Target, the CRISPR-associated endoribonuclease Cas2: MYAIIVYDVGVERIDAVRHILKKYLTWIQNSAFEGEITTGKLEEVRILIANVIDKEKDSVVVYSINNPAWIEKKTWGRDKGTTDNVL

Starting design, a 94-residue minibinder: SREELERRLMETARRIERRMREAGISTRDARDLREHLRDFIRAARENRKSQPYQIAAIRVHVQLEDLLKAGRNDPEIRRLVREAKSLHRQILRQ

The site on Cas2 is a set of strands and their neighbouring loops. Binder helix 3 lies across it, setting I55 against target Y2, V62 against target V6 and Q29, and I58 among target I4, Y63, I65, I71 and L87. Polar contacts surround this largely hydrophobic centre, including a salt bridge from binder R59 to target E34.

All structures and binding changes here are computed predictions, unconfirmed by measurement. Each mutant is made from the running best binder, initially the starting design, and compared with it.

## Mutant 1

Q: Could H36→R, I55→M and L92→R cost the binder some of its grip on the target?

A: Yes, the predicted grip loosens greatly. Beforehand, binder H36 on helix 2 grazes target Q29, I55 rests on target Y2, and L92 on helix 4 meets target L87. The mutant cannot be placed reliably, so its contacts are unknown. Putting a charge at a hydrophobic contact may hurt, but any of the mutations could be responsible. None is kept.

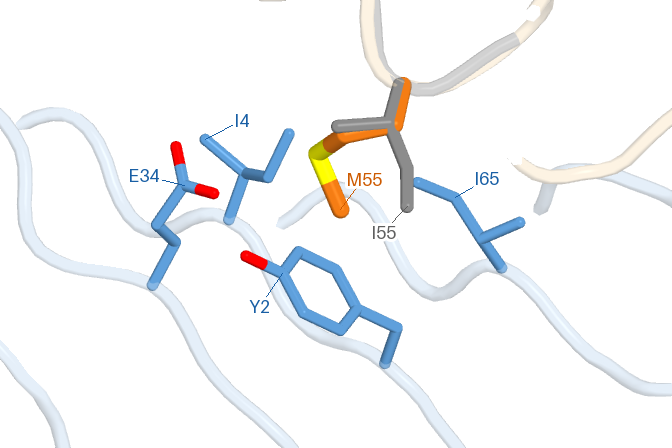
I55→M, overlaid on the earlier pose near target Y2, I4, E34 and I65, with the old side chain gray, the new one orange and target residues blue. In every panel, a dashed line is a polar contact in that particular model; the discussion ignores those that don't recur across predictions.

## Mutant 2

Q: Would you expect I55→Y, V62→N and L92→N to help this binder engage the target?

A: No, they are predicted to hinder engagement severely. All three original side chains are hydrophobic and touch the target, and no dependable pose emerges for their replacements. Asparagine may be too polar for target V6 and L87, and tyrosine too bulky beside target Y2. The starting design stays.

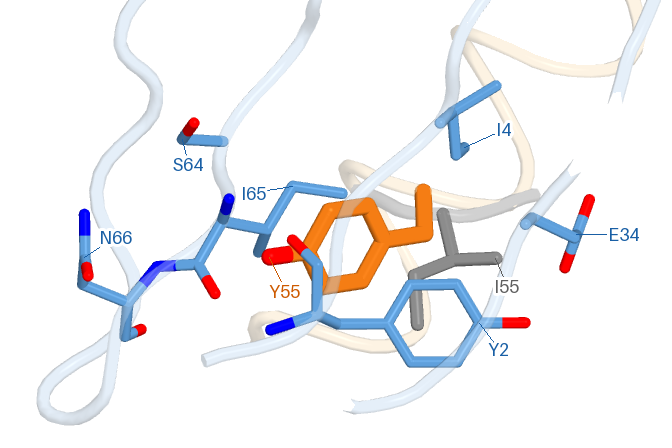
I55→Y, overlaid on the earlier pose near target Y2, I4, E34 and I65.

## Mutant 3

Q: Do S50→T, A57→L and I58→L impair binding to the target?

A: Yes, predicted binding is badly impaired. Binder S50, in a loop, and A57, on helix 3, originally skim target A69 and L87 respectively, while I58 sits in the hydrophobic centre. The mutant's placement is uncertain. Added bulk at 57 or different branching at 58 might keep the helix from seating. The mutations are dropped.

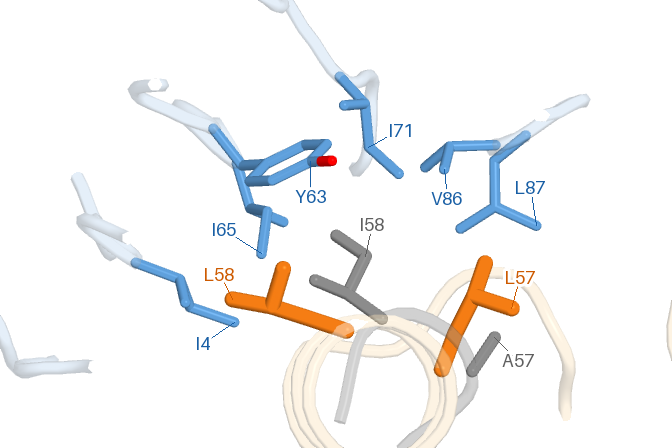
I58→L and A57→L, overlaid on the earlier pose near target I4, Y63, I65, I71 and L87.

## Mutant 4

Q: What is the expected binding outcome of D66→F?

A: Probably improved binding. On binder helix 3, D66 hydrogen-bonds to target S31, whereas F66 lies against target V6, N30 and A32. Covering this partly nonpolar patch with a ring seems worth more than the lost bond. Elsewhere, binder H61 gains a hydrogen bond to target Y63 and binder D32 settles against target Q29, though binder I58 loses target L87. This becomes the running best.

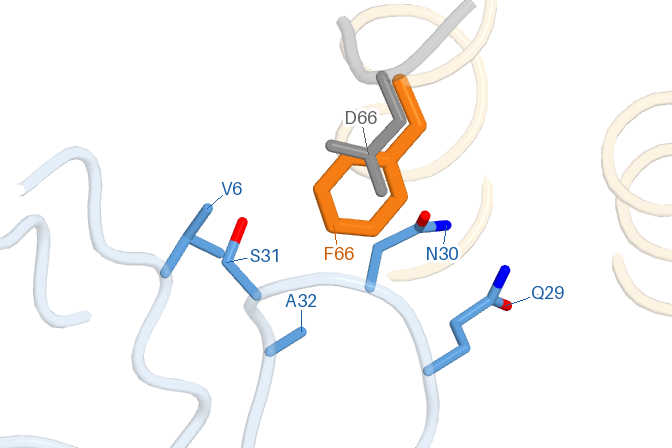
D66→F with target V6, Q29, N30, S31 and A32.

## Mutant 5

Q: What impact does I58→V have on binding strength?

A: Predicted binding strength increases. Valine is one carbon smaller, yet touches the same target residues: I4, Y63, I65 and I71. The contacts therefore do not explain the gain, although a smaller branched side chain may fit more comfortably. V58 is carried forward with F66.

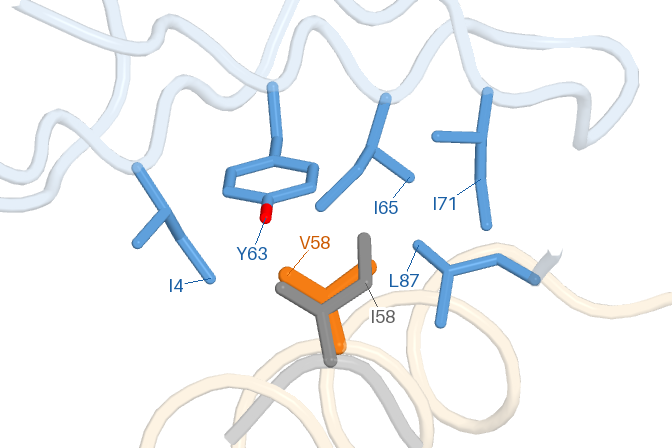
I58→V with target I4, Y63, I65, I71 and L87.

## Mutant 6

Q: Could D29→N, K49→A and R89→E cost the binder some of its grip?

A: No, the modelled grip stays about as before. Binder position 29 keeps its hydrogen bond to target N30, and loop position 49 still only brushes target A69. On helix 4, E89 makes fuller contact with target V86 than arginine does, as binder L92 now also reaches that residue, but its negative charge lies near target D84. These effects may cancel. The running best is unchanged.

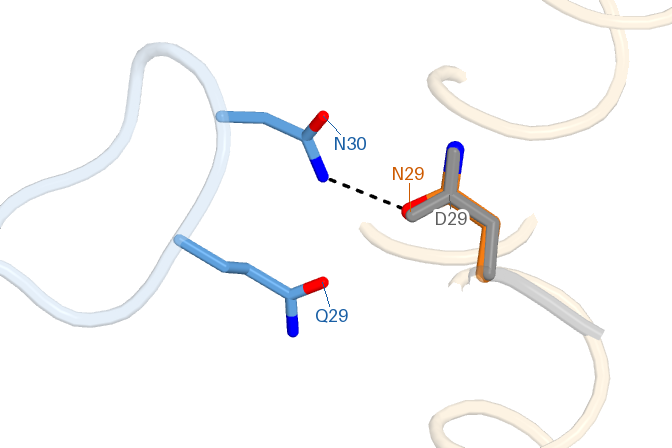
D29→N with target Q29 and N30.

## Mutant 7

Q: Would you expect K49→Y, Q51→S and F66→Q to help the binder engage Cas2?

A: No, they are expected to hinder engagement greatly. Binder position 49 remains marginal. The short S51 loses glutamine's hydrogen bond to the backbone of target I65, and Q66 keeps target N30 but gives up target V6 and A32. Lost hydrophobic cover is a plausible cause, though it is not isolated here. Nothing is carried forward.

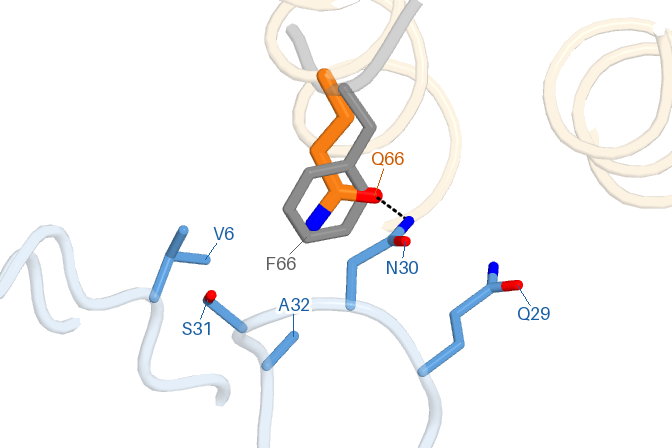
F66→Q with target V6, Q29, N30, S31 and A32.

## Mutant 8

Q: Do S50→N, F66→Q and R89→F impair binding?

A: Yes, computed binding is severely impaired. Binder position 50 still just skims target A69, and F89 gains packing against target V86, but Q66 only grazes target V6 and S31. This mutant and the previous one share F66→Q, which strengthens the inference that the ring matters. The running best stands.

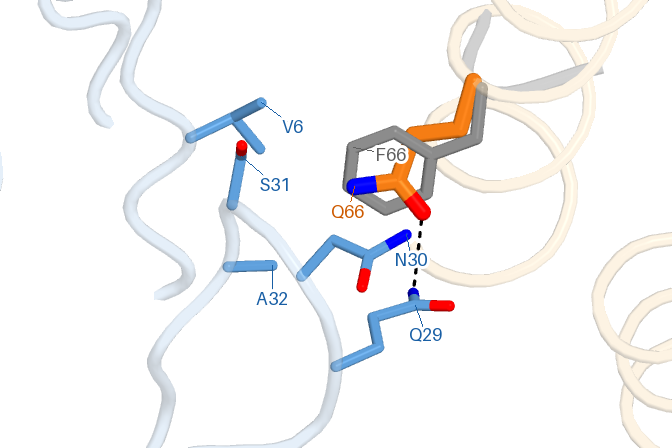
F66→Q beside target V6, N30, S31 and A32.

## Mutant 9

Q: What is the expected binding outcome of Q51→M?

A: Probably unchanged binding. Near the start of binder helix 3, methionine gives up the hydrogen bond to the backbone of target I65 and instead lies along target I65, N66 and N67. Packing by a side chain of similar length apparently makes up for the bond. Q51 is retained.

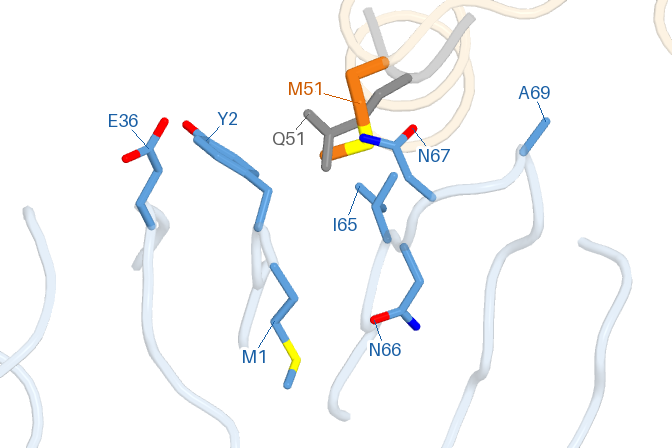
Q51→M with target Y2, I65, N66 and N67.

## Mutant 10

Q: How do D32→N, Q54→A and I55→V affect binding strength?

A: Predicted binding strength increases. On binder helix 2, N32 turns a faint contact with target Q29 into a hydrogen bond. Binder position 54 keeps target I71 and exchanges target A69 for N67 and P68, while V55 retains target Y2 and I65. Packing also appears between binder Q51 and target N66, binder Y53 and target P68, and binder V58 and target L87.

Smaller side chains may let helix 3 settle closer, though no single mutation can be credited. All three enter the running best.

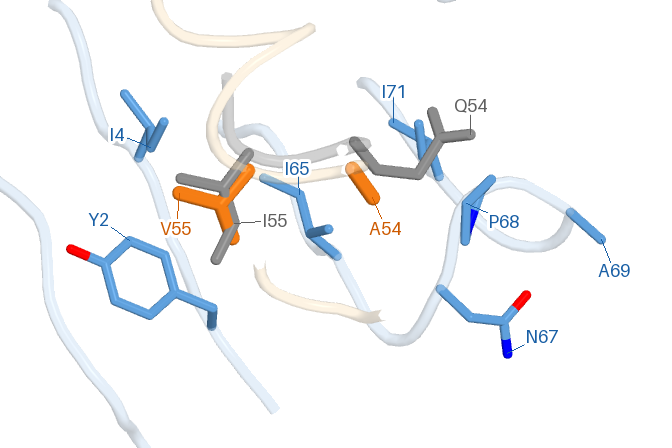
Q54→A and I55→V with target Y2, I65, N67, P68, A69 and I71.

## Mutant 11

Q: Could Y53→K cost the binder some of its grip?

A: Yes, the predicted grip loosens. Binder Y53 rests on target P68, but lysine finds no lasting partner. Binder A54 also loses target N67 and P68, and binder Q51 loses target N66. Aromatic rings pack well against proline, so the tyrosine may steady this end of the helix. Y53 stays.

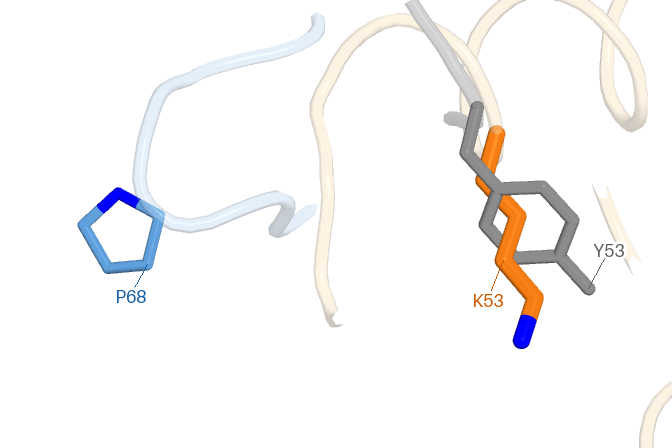
Y53→K with target P68.

## Mutant 12

Q: Would you expect K69→Y to help the binder engage the target?

A: No, modelled engagement seems unaffected. Binder K69 on helix 3 forms a salt bridge with target D8 in the starting design, but hardly reaches it in the running best. Tyrosine makes no stable contact, so little seems lost or gained. The mutation is not adopted.

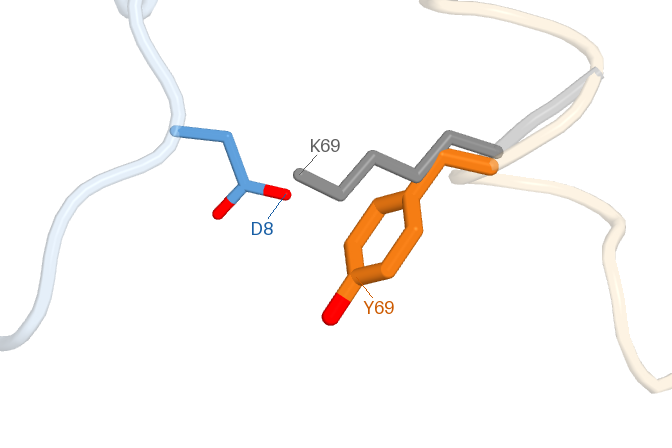
K69→Y with target D8.

## Mutant 13

Q: Does H61→N impair binding to Cas2?

A: No; predicted binding is left intact. Binder H61 on helix 3 hydrogen-bonds to target Y63 and leans on target Y63 and L87. Asparagine preserves the bond and shifts its packing to target V86, suggesting that either compact polar side chain serves. The running best keeps H61.

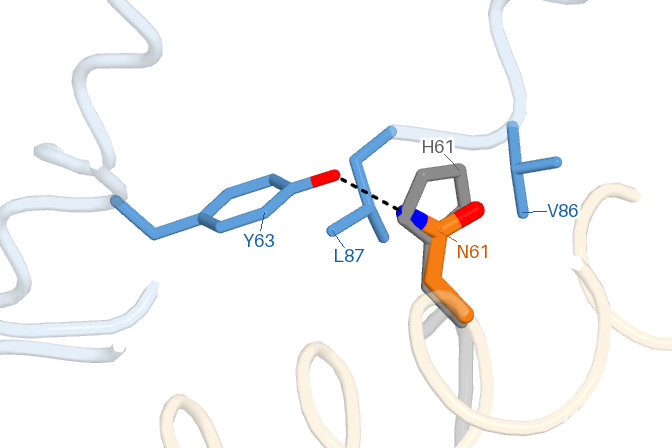
H61→N with target Y63, V86 and L87.

## Mutant 14

Q: What is the expected binding outcome of A54→F?

A: Probably diminished binding. Alanine nestles against target N67, P68 and I71, whereas phenylalanine meets target A69 and I71, as the original glutamine does. Binder Q51 and Y53 lose their packing against target N66 and P68. Bulk here likely props the helix away from the target, so A54 stays.

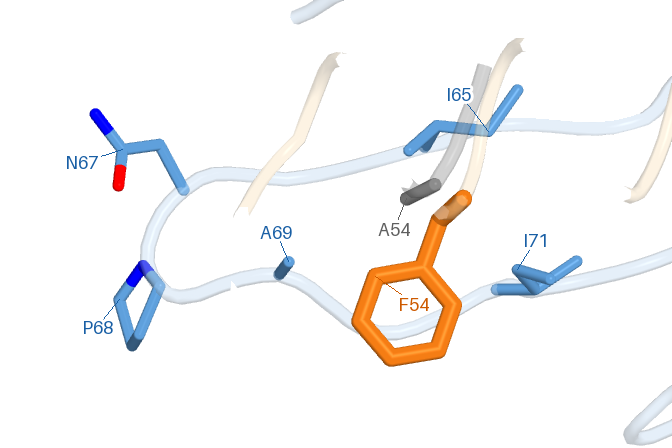
A54→F with target I65, N67, P68, A69 and I71.

## Mutant 15

Q: What impact do H36→Q, V55→M and H61→Y have on binding strength?

A: Computed binding strength decreases sharply. Binder positions 36 and 61 lose their hydrogen bonds to target Q29 and Y63 respectively, although Y61 adds packing against target V86 and binder R28 gains a bond to target N30. M55 still touches target Y2 and I65, but nearby contacts with target N66, N67 and P68 disappear. Both lost bonds and crowding could contribute. The mutant is set aside.

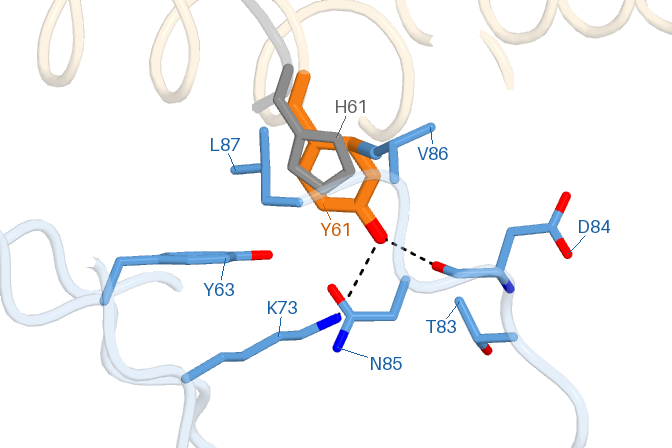
H61→Y with target Y63, V86 and L87.

## Mutant 16

Q: Could N32→D cost the binder some of its grip?

A: No, the predicted grip stays much as before. Restoring aspartate reduces the hydrogen bond with target Q29 to a glancing contact, at no apparent cost. This suggests that the gain in mutant 10 comes mainly from Q54→A, I55→V or both. N32 remains in the running best.

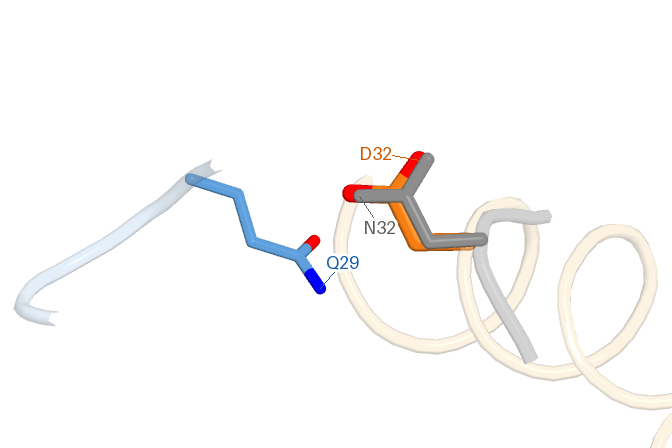
N32→D with target Q29.

## Mutant 17

Q: Would you expect S50→R, V55→I and E65→I to help the binder engage the target?

A: No, they are predicted to hinder engagement. Binder position 50 shifts its light touch from target N67 and P68 to A69, and binder position 65, previously without a steady partner, skims target Y63 and T83. I55 keeps target Y2 and I65, yet packing against target N66, N67 and P68 is lost. The same loss accompanies V55→M, pointing to size at 55 without isolating it. None is kept.

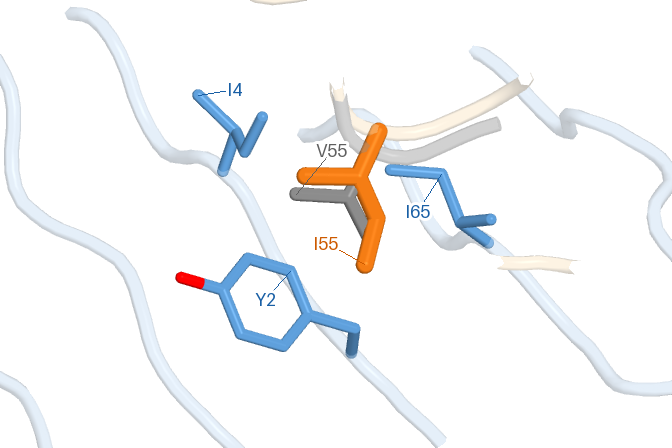
V55→I with target Y2, I4 and I65.

## Mutant 18

Q: Does R48→I impair binding?

A: No; modelled binding is left intact. Either side chain at this binder loop position only brushes target P68, which may be why the swap matters little. Binder N32 gains packing against target Q29, while binder V58 loses target L87. R48 stays.

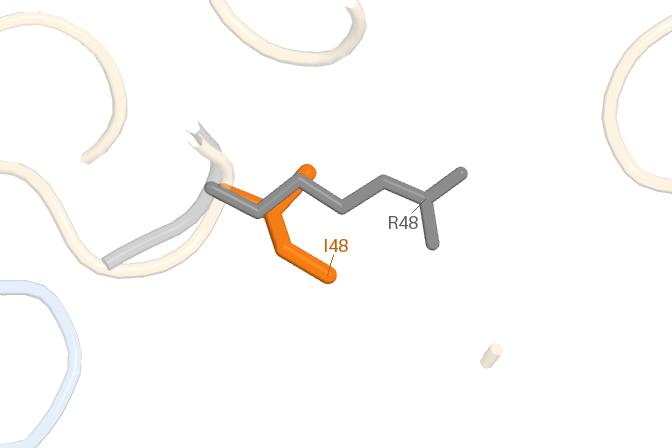
R48→I, with no target residue near enough to draw.

## What Cas2 wants from a binder

The best design overall is mutant 10: SREELERRLMETARRIERRMREAGISTRDARNLREHLRDFIRAARENRKSQPYAVAAVRVHVQLEFLLKAGRNDPEIRRLVREAKSLHRQILRQ

It carries D32→N, Q54→A, I55→V, I58→V and D66→F. It is predicted to bind far better than the starting design, with a confidently modelled interface.

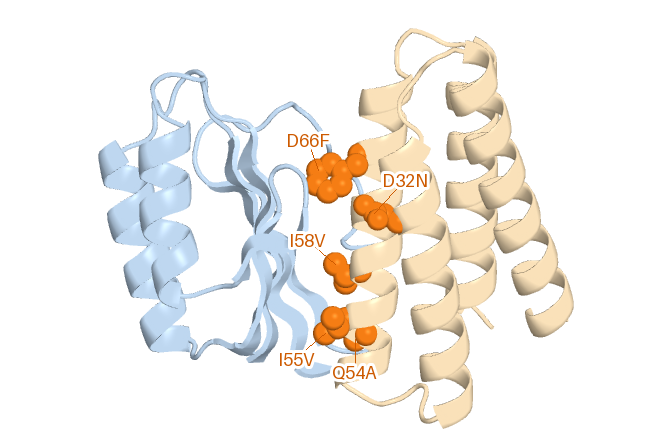
The final complex, with the target pale blue, the binder pale orange and side chains that differ from the start as orange spheres.

Binder helix 3 carries most of the interface. The predictions favor small nonpolar side chains where it crosses the target's strands: alanine at 54, valine at 58 and, less certainly, valine at 55. They favor aromatic rings on either side, with Y53 against target P68 and F66 over target V6, Q29, N30 and A32. Binder V62 and L92 complete the hydrophobic contact.

Around this core, binder D29 hydrogen-bonds to target N30, binder N32, H36 and Q63 bond to target Q29, and binder R59 pairs with target E34. Some polar positions allow alternatives: aspartate at 32, methionine at 51 and asparagine at 61 each leave predicted binding about the same, as do the swaps at peripheral positions 48 and 69.

The predictions argue against bulk at binder position 54 and against trading the rings at 53 and 66 for polar or charged side chains. Larger residues at 55, 57 and 61, leucine at 58, and polar residues at 62 and 92 also look risky, though that evidence comes only from combined mutations.